# A helical minibinder against a Cupriavidus RNA-binding protein

The starting design was a 67-residue minibinder that laid two helices across an RNA-binding protein from Cupriavidus.

Target sequence: MSILLLGNLDAAATDEEIGSFLVKYGLPQYTSIEHVAGDGTRPAVRLTFDTLDDDTLEKLRERIHDMFWRGHKISALVLRERFN

Starting design: NELKKKLEKAFEKKQKAIDKLMKEMKKAIKKHGPDNEEIEQRIHEYFEKKFDKIYEEYQKEVEKILQ

The binder's first helix ran past target Y25, G26 and R63. Its second reached from target strand residues F68 and K73 to target helix residues V23 and K24. All structures and binding effects were computed, not measured.

Each round changed the current lead, initially the starting design, and substitutions carried forward only when a variant took its place.

## The two binding helices

Round 1 combined F11Y, I18L, E37I and E48P. Binder F11 had grazed target G26, I18 had rested against target Y25 and R63, and E37 and E48 had paired with target K73 and K24, respectively. The set was likely a major setback. No reliable bound arrangement emerged, perhaps because proline disrupted the second helix.

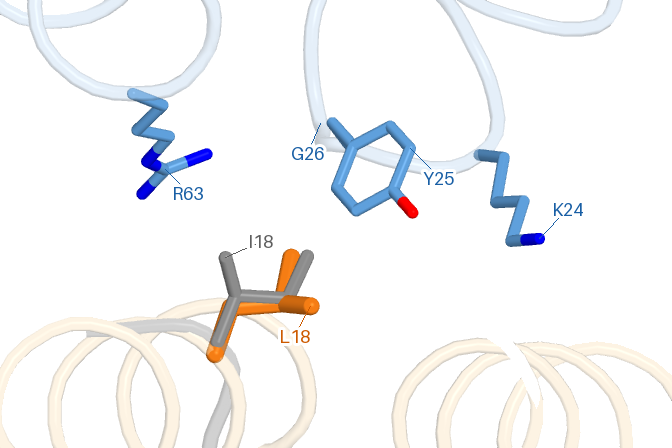
I18L overlaid on the earlier pose, with the old side chain gray, the new one orange and target K24, Y25, G26 and R63 blue. Here and below, any dashes link polar atoms that lie close in one sampled model; the discussion ignores those that don't recur across predictions.

Round 2 tried H44Q and Q59E. Binder H44 had touched target M67 and F68, while Q59 had no lasting contact. The pair was expected to leave binding about as it was. Q44 kept those contacts and hydrogen-bonded to the target F68 backbone, with no evident net benefit.

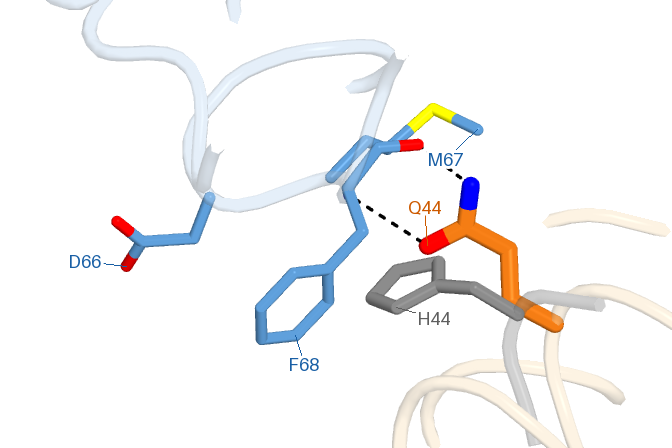
H44Q beside target D66, M67 and F68.

Round 3 made K14W, E40W, H44R and Y55W. Binder K14 had brushed target V23 and G26, E40 had paired with target K73, H44 had met target M67 and F68, and Y55 had covered target V23 and K24. Swapped into the current lead, these impaired predicted binding. W14 settled against target V23 and G26, and R44 reached target W69, but losses including the salt bridge to target K73 may have outweighed this.

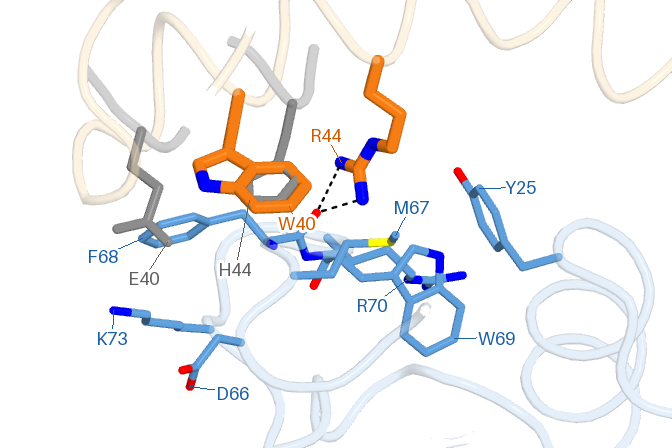
H44R and E40W near target M67, F68, W69 and K73.

Round 4 introduced K14H, at the interface edge, and E37Y, where glutamate had contacted target F68 and K73. For predicted binding, the pair was roughly neutral. H14 hydrogen-bonded to the backbone of target V23 and K24, while Y37 kept only target F68. The lost salt bridge was probably dispensable or compensated.

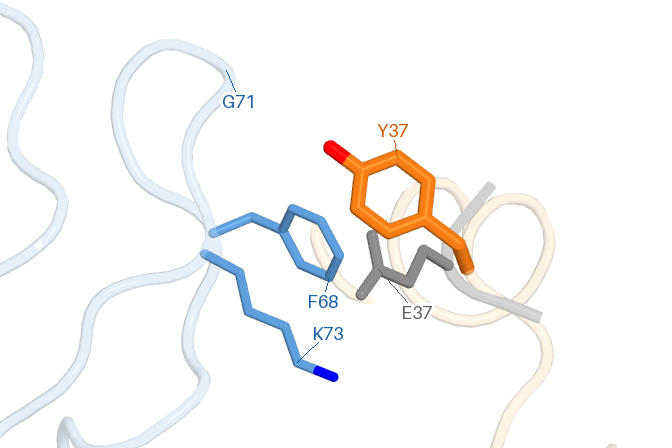
E37Y beside target F68, G71 and K73.

Round 5 paired Q15Y with K26L. Binder Q15 had hydrogen-bonded to target G26 and R63, and K26 to the target E62 backbone. Carrying both, the binder was severely impaired in predicted binding. It could not be placed reliably, possibly because tyrosine crowded the site and a leucine side chain cannot hydrogen-bond.

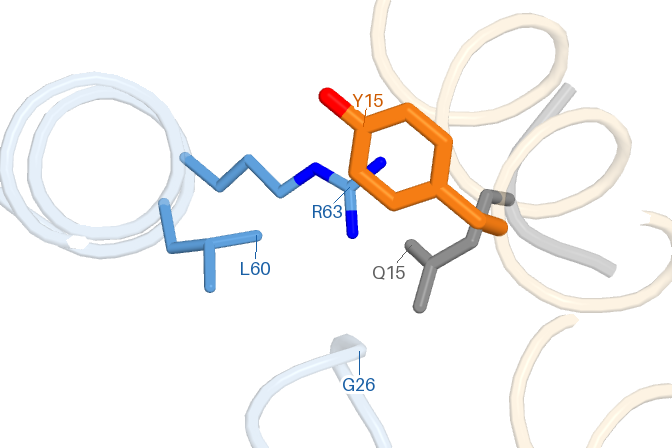
Q15Y near target G26, L60 and R63.

Round 6 tested E48R and F51I. Binder E48 had formed a salt bridge with target K24, and F51 had leaned on target Y25. Predicted binding fell sharply. No dependable complex resulted, and charge repulsion or the loss of aromatic packing could have been responsible.

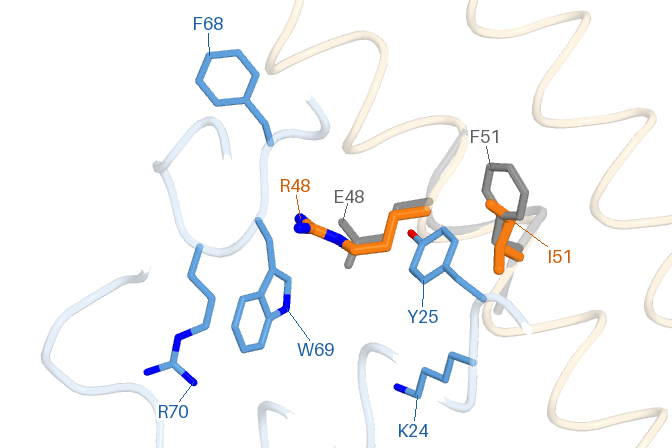
E48R and F51I near target K24, Y25 and F68.

## The target's strands and their surroundings

Round 7 brought I18M, A28E, E37P and E40I. Binder I18 had contacted target Y25 and R63, A28 had no regular partner, and both glutamates had engaged target F68 and K73. This was likely a large step backward. The binder's placement became uncertain, perhaps through helix distortion by proline and the removal of both acids.

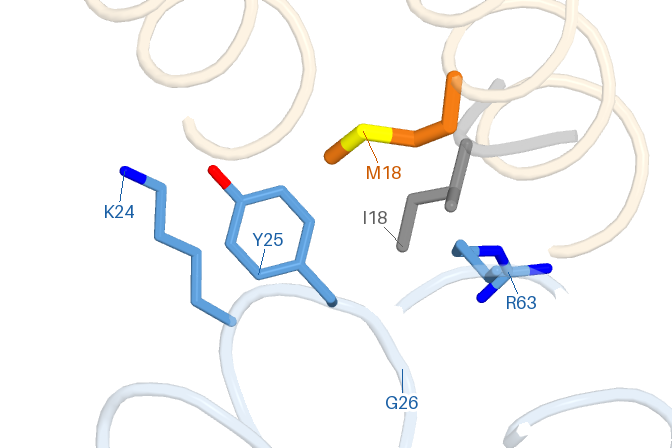
I18M near target Y25, G26 and R63.

Round 8 combined K26H, E37Q, Q41M and H44E. Binder K26 had bonded to target E62, and the others had lined target F68. The set was expected to weaken binding greatly. Packing on target F68 survived, but H26 disengaged, and neither Q37 nor the unchanged E40 paired with target K73. Packing alone was apparently insufficient.

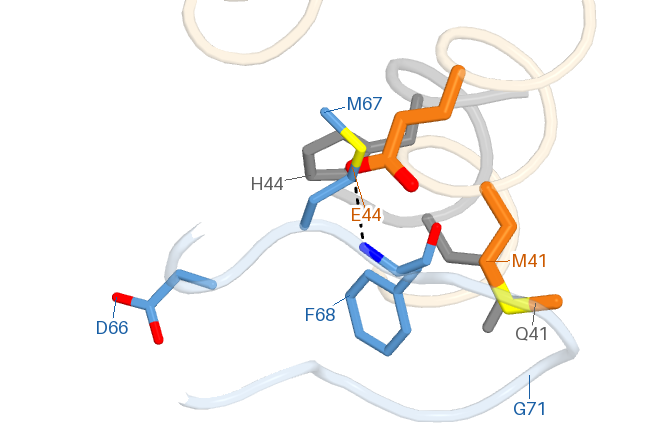
H44E and Q41M beside target M67, F68 and G71.

Round 9 made E37F and E40R, replacing the acids that had paired with target K73. In the current lead, these strongly impaired modelled binding. Both new residues touched target F68, but the salt bridges vanished, as did the bond from binder K26 to target E62. Arginine may also have repelled the target lysine.

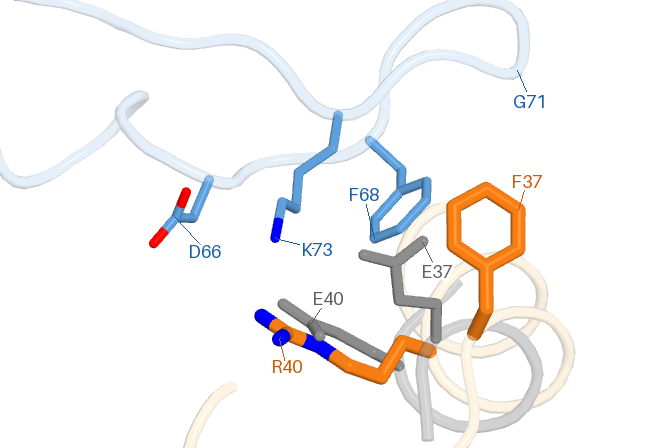
E40R and E37F beside target F68 and K73.

Round 10 tried K5R, E40A, Q41E and Y55L. Binder K5 had lain off the interface, E40 and Q41 against target F68, and Y55 against target V23 and K24. For predicted binding, the combination was detrimental. A40 could not pair with target K73, and L55 no longer reached target K24. Either loss could have contributed.

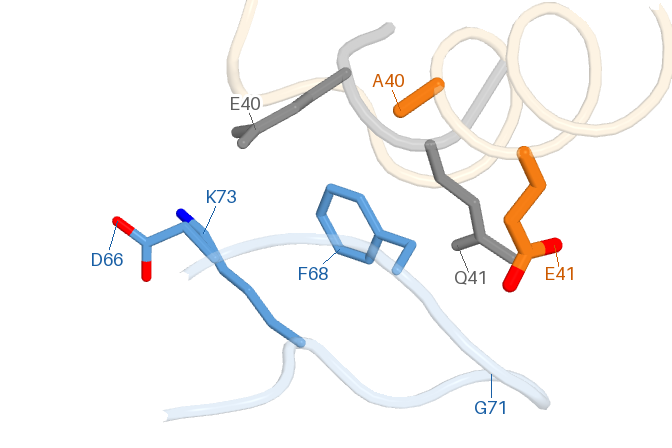
E40A and Q41E beside target F68 and K73.

Round 11 introduced E37D, H44Q, Y46R and E48S. Binder E37 and E48 had paired with target K73 and K24, H44 had touched target M67 and F68, and Y46 had no stable contact. Carrying these, the binder improved in predicted binding and became the current lead. Q44 hydrogen-bonded to the target F68 backbone and S48 to target K24, while D37 kept only target F68. The small serine may have suited its site, but no substitution could be credited alone, and H44Q had already appeared in a neutral pair.

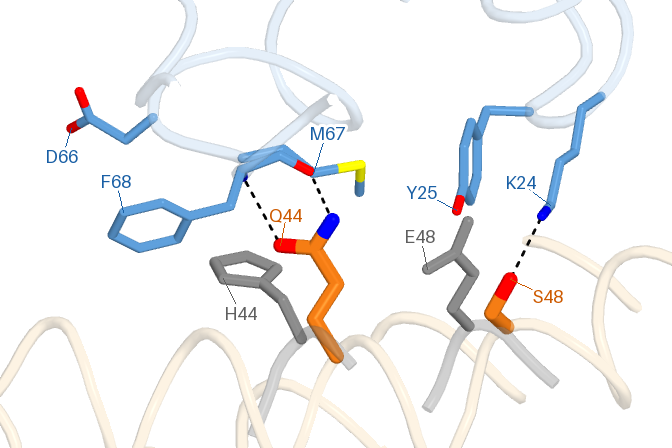
H44Q and E48S near target K24, Y25, M67 and F68.

## The target's helices and the G26 loop

Round 12 tested Q15E, D19S, M22N and D37Q. Binder Q15 had bonded to target G26, D19 had paired with target R63, M22 had nestled among target Y25, R63 and M67, and D37 had touched target F68. Predicted binding dropped steeply. E15 took over the salt bridge but lost target G26, and N22 retained only target R63. The relocated charge seemingly could not make up for the lost backbone bond and hydrophobic packing.

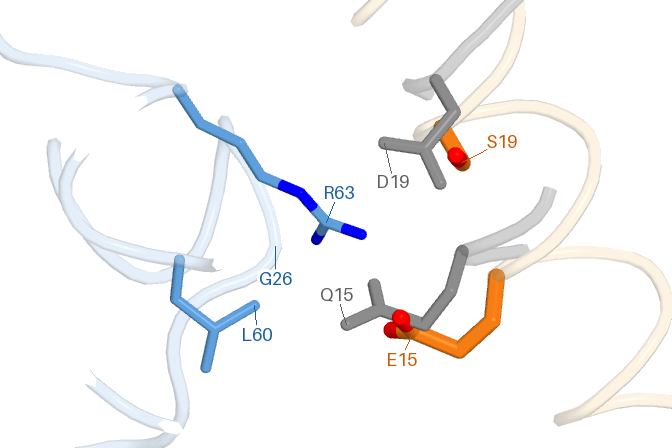
Q15E and D19S near target G26, L60 and R63.

Round 13 made K14W and H32Y, at binder positions with no persistent target contact in the current lead. The pair was likely an improvement, and both were carried forward. W14 lay against target V23 and G26 while Y32 stayed clear, suggesting that the broad indole ring helped by covering more surface. In round 3, its companions may have masked such a benefit.

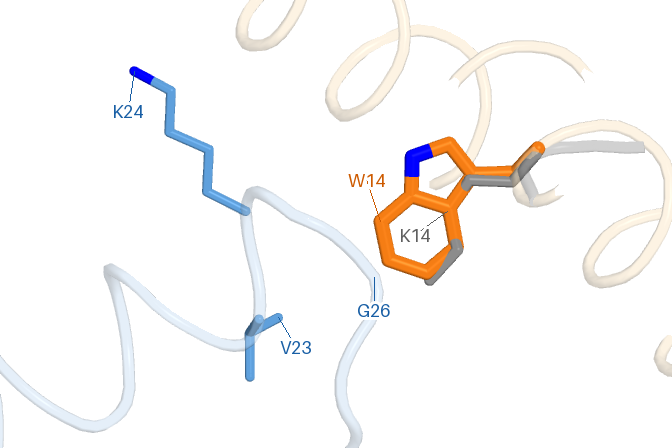
K14W beside target V23, K24 and G26.

Round 14 paired I18L with Y55F. Binder I18 had rested on target Y25 and R63, and Y55 on target V23. The pair was expected to weaken binding. Those contacts all persisted, and F55 added target K24, so the contacts did not explain the decline.

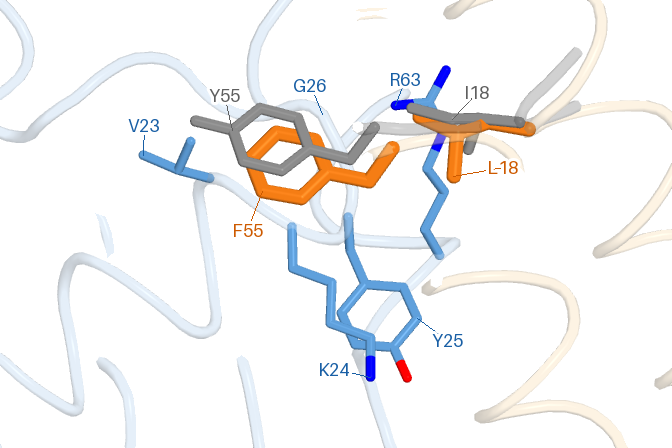
I18L and Y55F near target V23, K24, Y25 and R63.

Round 15 tried Q15H and D35G. Binder Q15 had hydrogen-bonded to target R63 and the target G26 backbone, while D35 sat in the connecting loop without a steady partner. Swapped into the current lead, they scarcely altered predicted binding and were not kept. H15 preserved the hydrogen bonds, which probably let it stand in for glutamine.

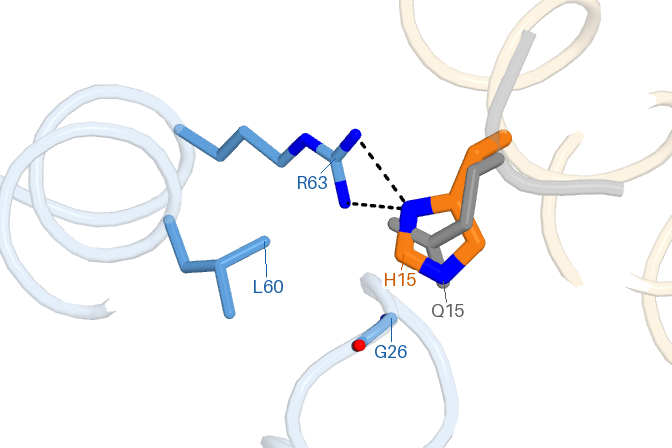
Q15H near target G26, L60 and R63.

Round 16 combined I18S, D37L, Q41R and D52F. Binder I18 had met target Y25 and R63, D37 and Q41 had touched target F68, and D52 had paired with target K24. For modelled binding, the set was highly detrimental. S18 only grazed target R63, F52 lacked the salt bridge, and binder M22 lost target Y25 and M67, suggesting that the hydrophobic centre had loosened.

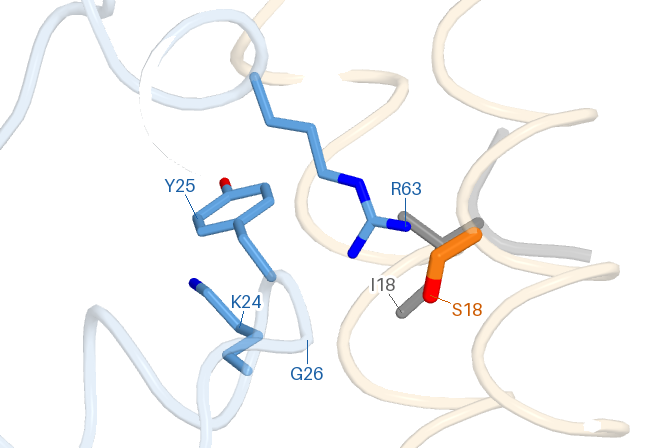
I18S near target Y25, G26 and R63.

Round 17 brought Q15E, E40D, F51W and Y55L. The old residues had contacted target G26, K73, Y25 and V23, respectively. Carrying these, the binder was much poorer in predicted binding. W51 added target K24, but the other three lost those partners. Plausibly, charged glutamate could not donate a hydrogen bond to the backbone, and aspartate was too short to reach target K73.

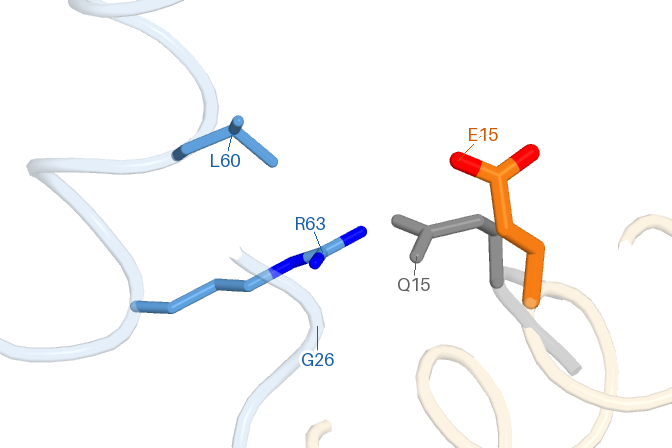
Q15E near target G26, L60 and R63.

Round 18 made I18W, E40W, Q41A and Y55F. Binder I18 had sat against target Y25 and R63, E40 and Q41 against target F68, and Y55 against target V23. Predicted binding fell a long way. No trustworthy bound arrangement remained, perhaps because the tryptophans crowded the interface and target K73 lost its acidic partner.

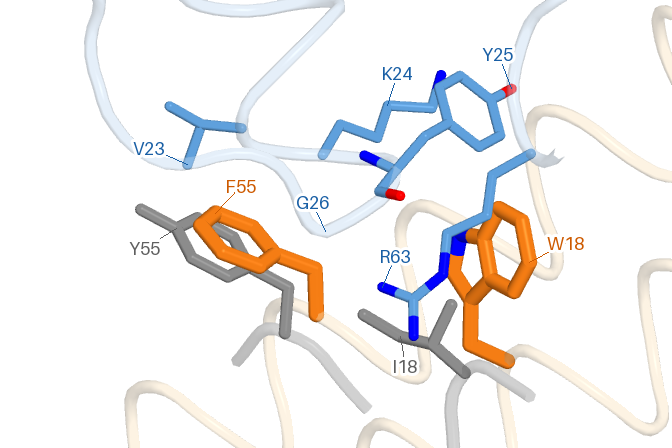
I18W and Y55F near target V23, K24, Y25 and R63.

## The whole interface

The best design came from round 13 and carried K14W, H32Y, E37D, H44Q, Y46R and E48S. It was predicted to bind far better than the start, with a confidently modelled interface.

Final design: NELKKKLEKAFEKWQKAIDKLMKEMKKAIKKYGPDNDEIEQRIQERFSKKFDKIYEEYQKEVEKILQ

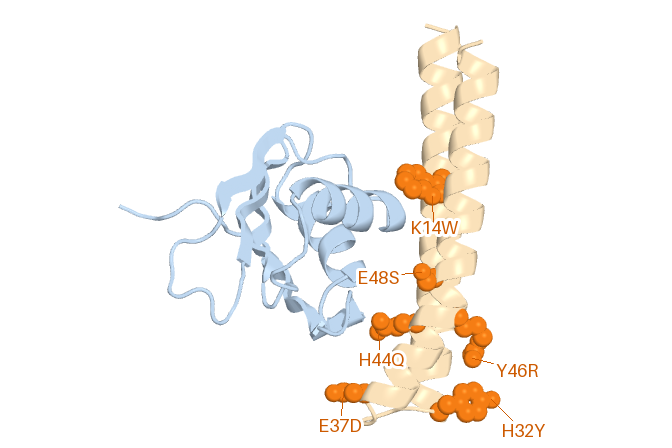
The final complex, with the target pale blue, the binder pale orange and side chains that differ from the start as orange spheres.

The predictions favored a hydrophobic centre of binder I18, M22 and F51 around target Y25, with aromatic W14 and Y55 against target V23. Around it, they favored complementary charges, with binder D19 facing target R63, E40 facing target K73 and D52 facing target K24. Hydrogen-bond donors suited the target's exposed backbone: glutamine or histidine at binder position 15, lysine at 26 and glutamine at 44. Binder positions 37 and 48 could do without salt bridges, accepting aspartate and serine.

The predictions disfavored prolines in the second helix, glutamate or tyrosine at binder position 15, and arginine in place of the acids facing the target's lysines. Every variant that replaced binder I18, E40 or Y55 also fared worse, even with conservative replacements, although these always came with other substitutions and their individual costs remained uncertain.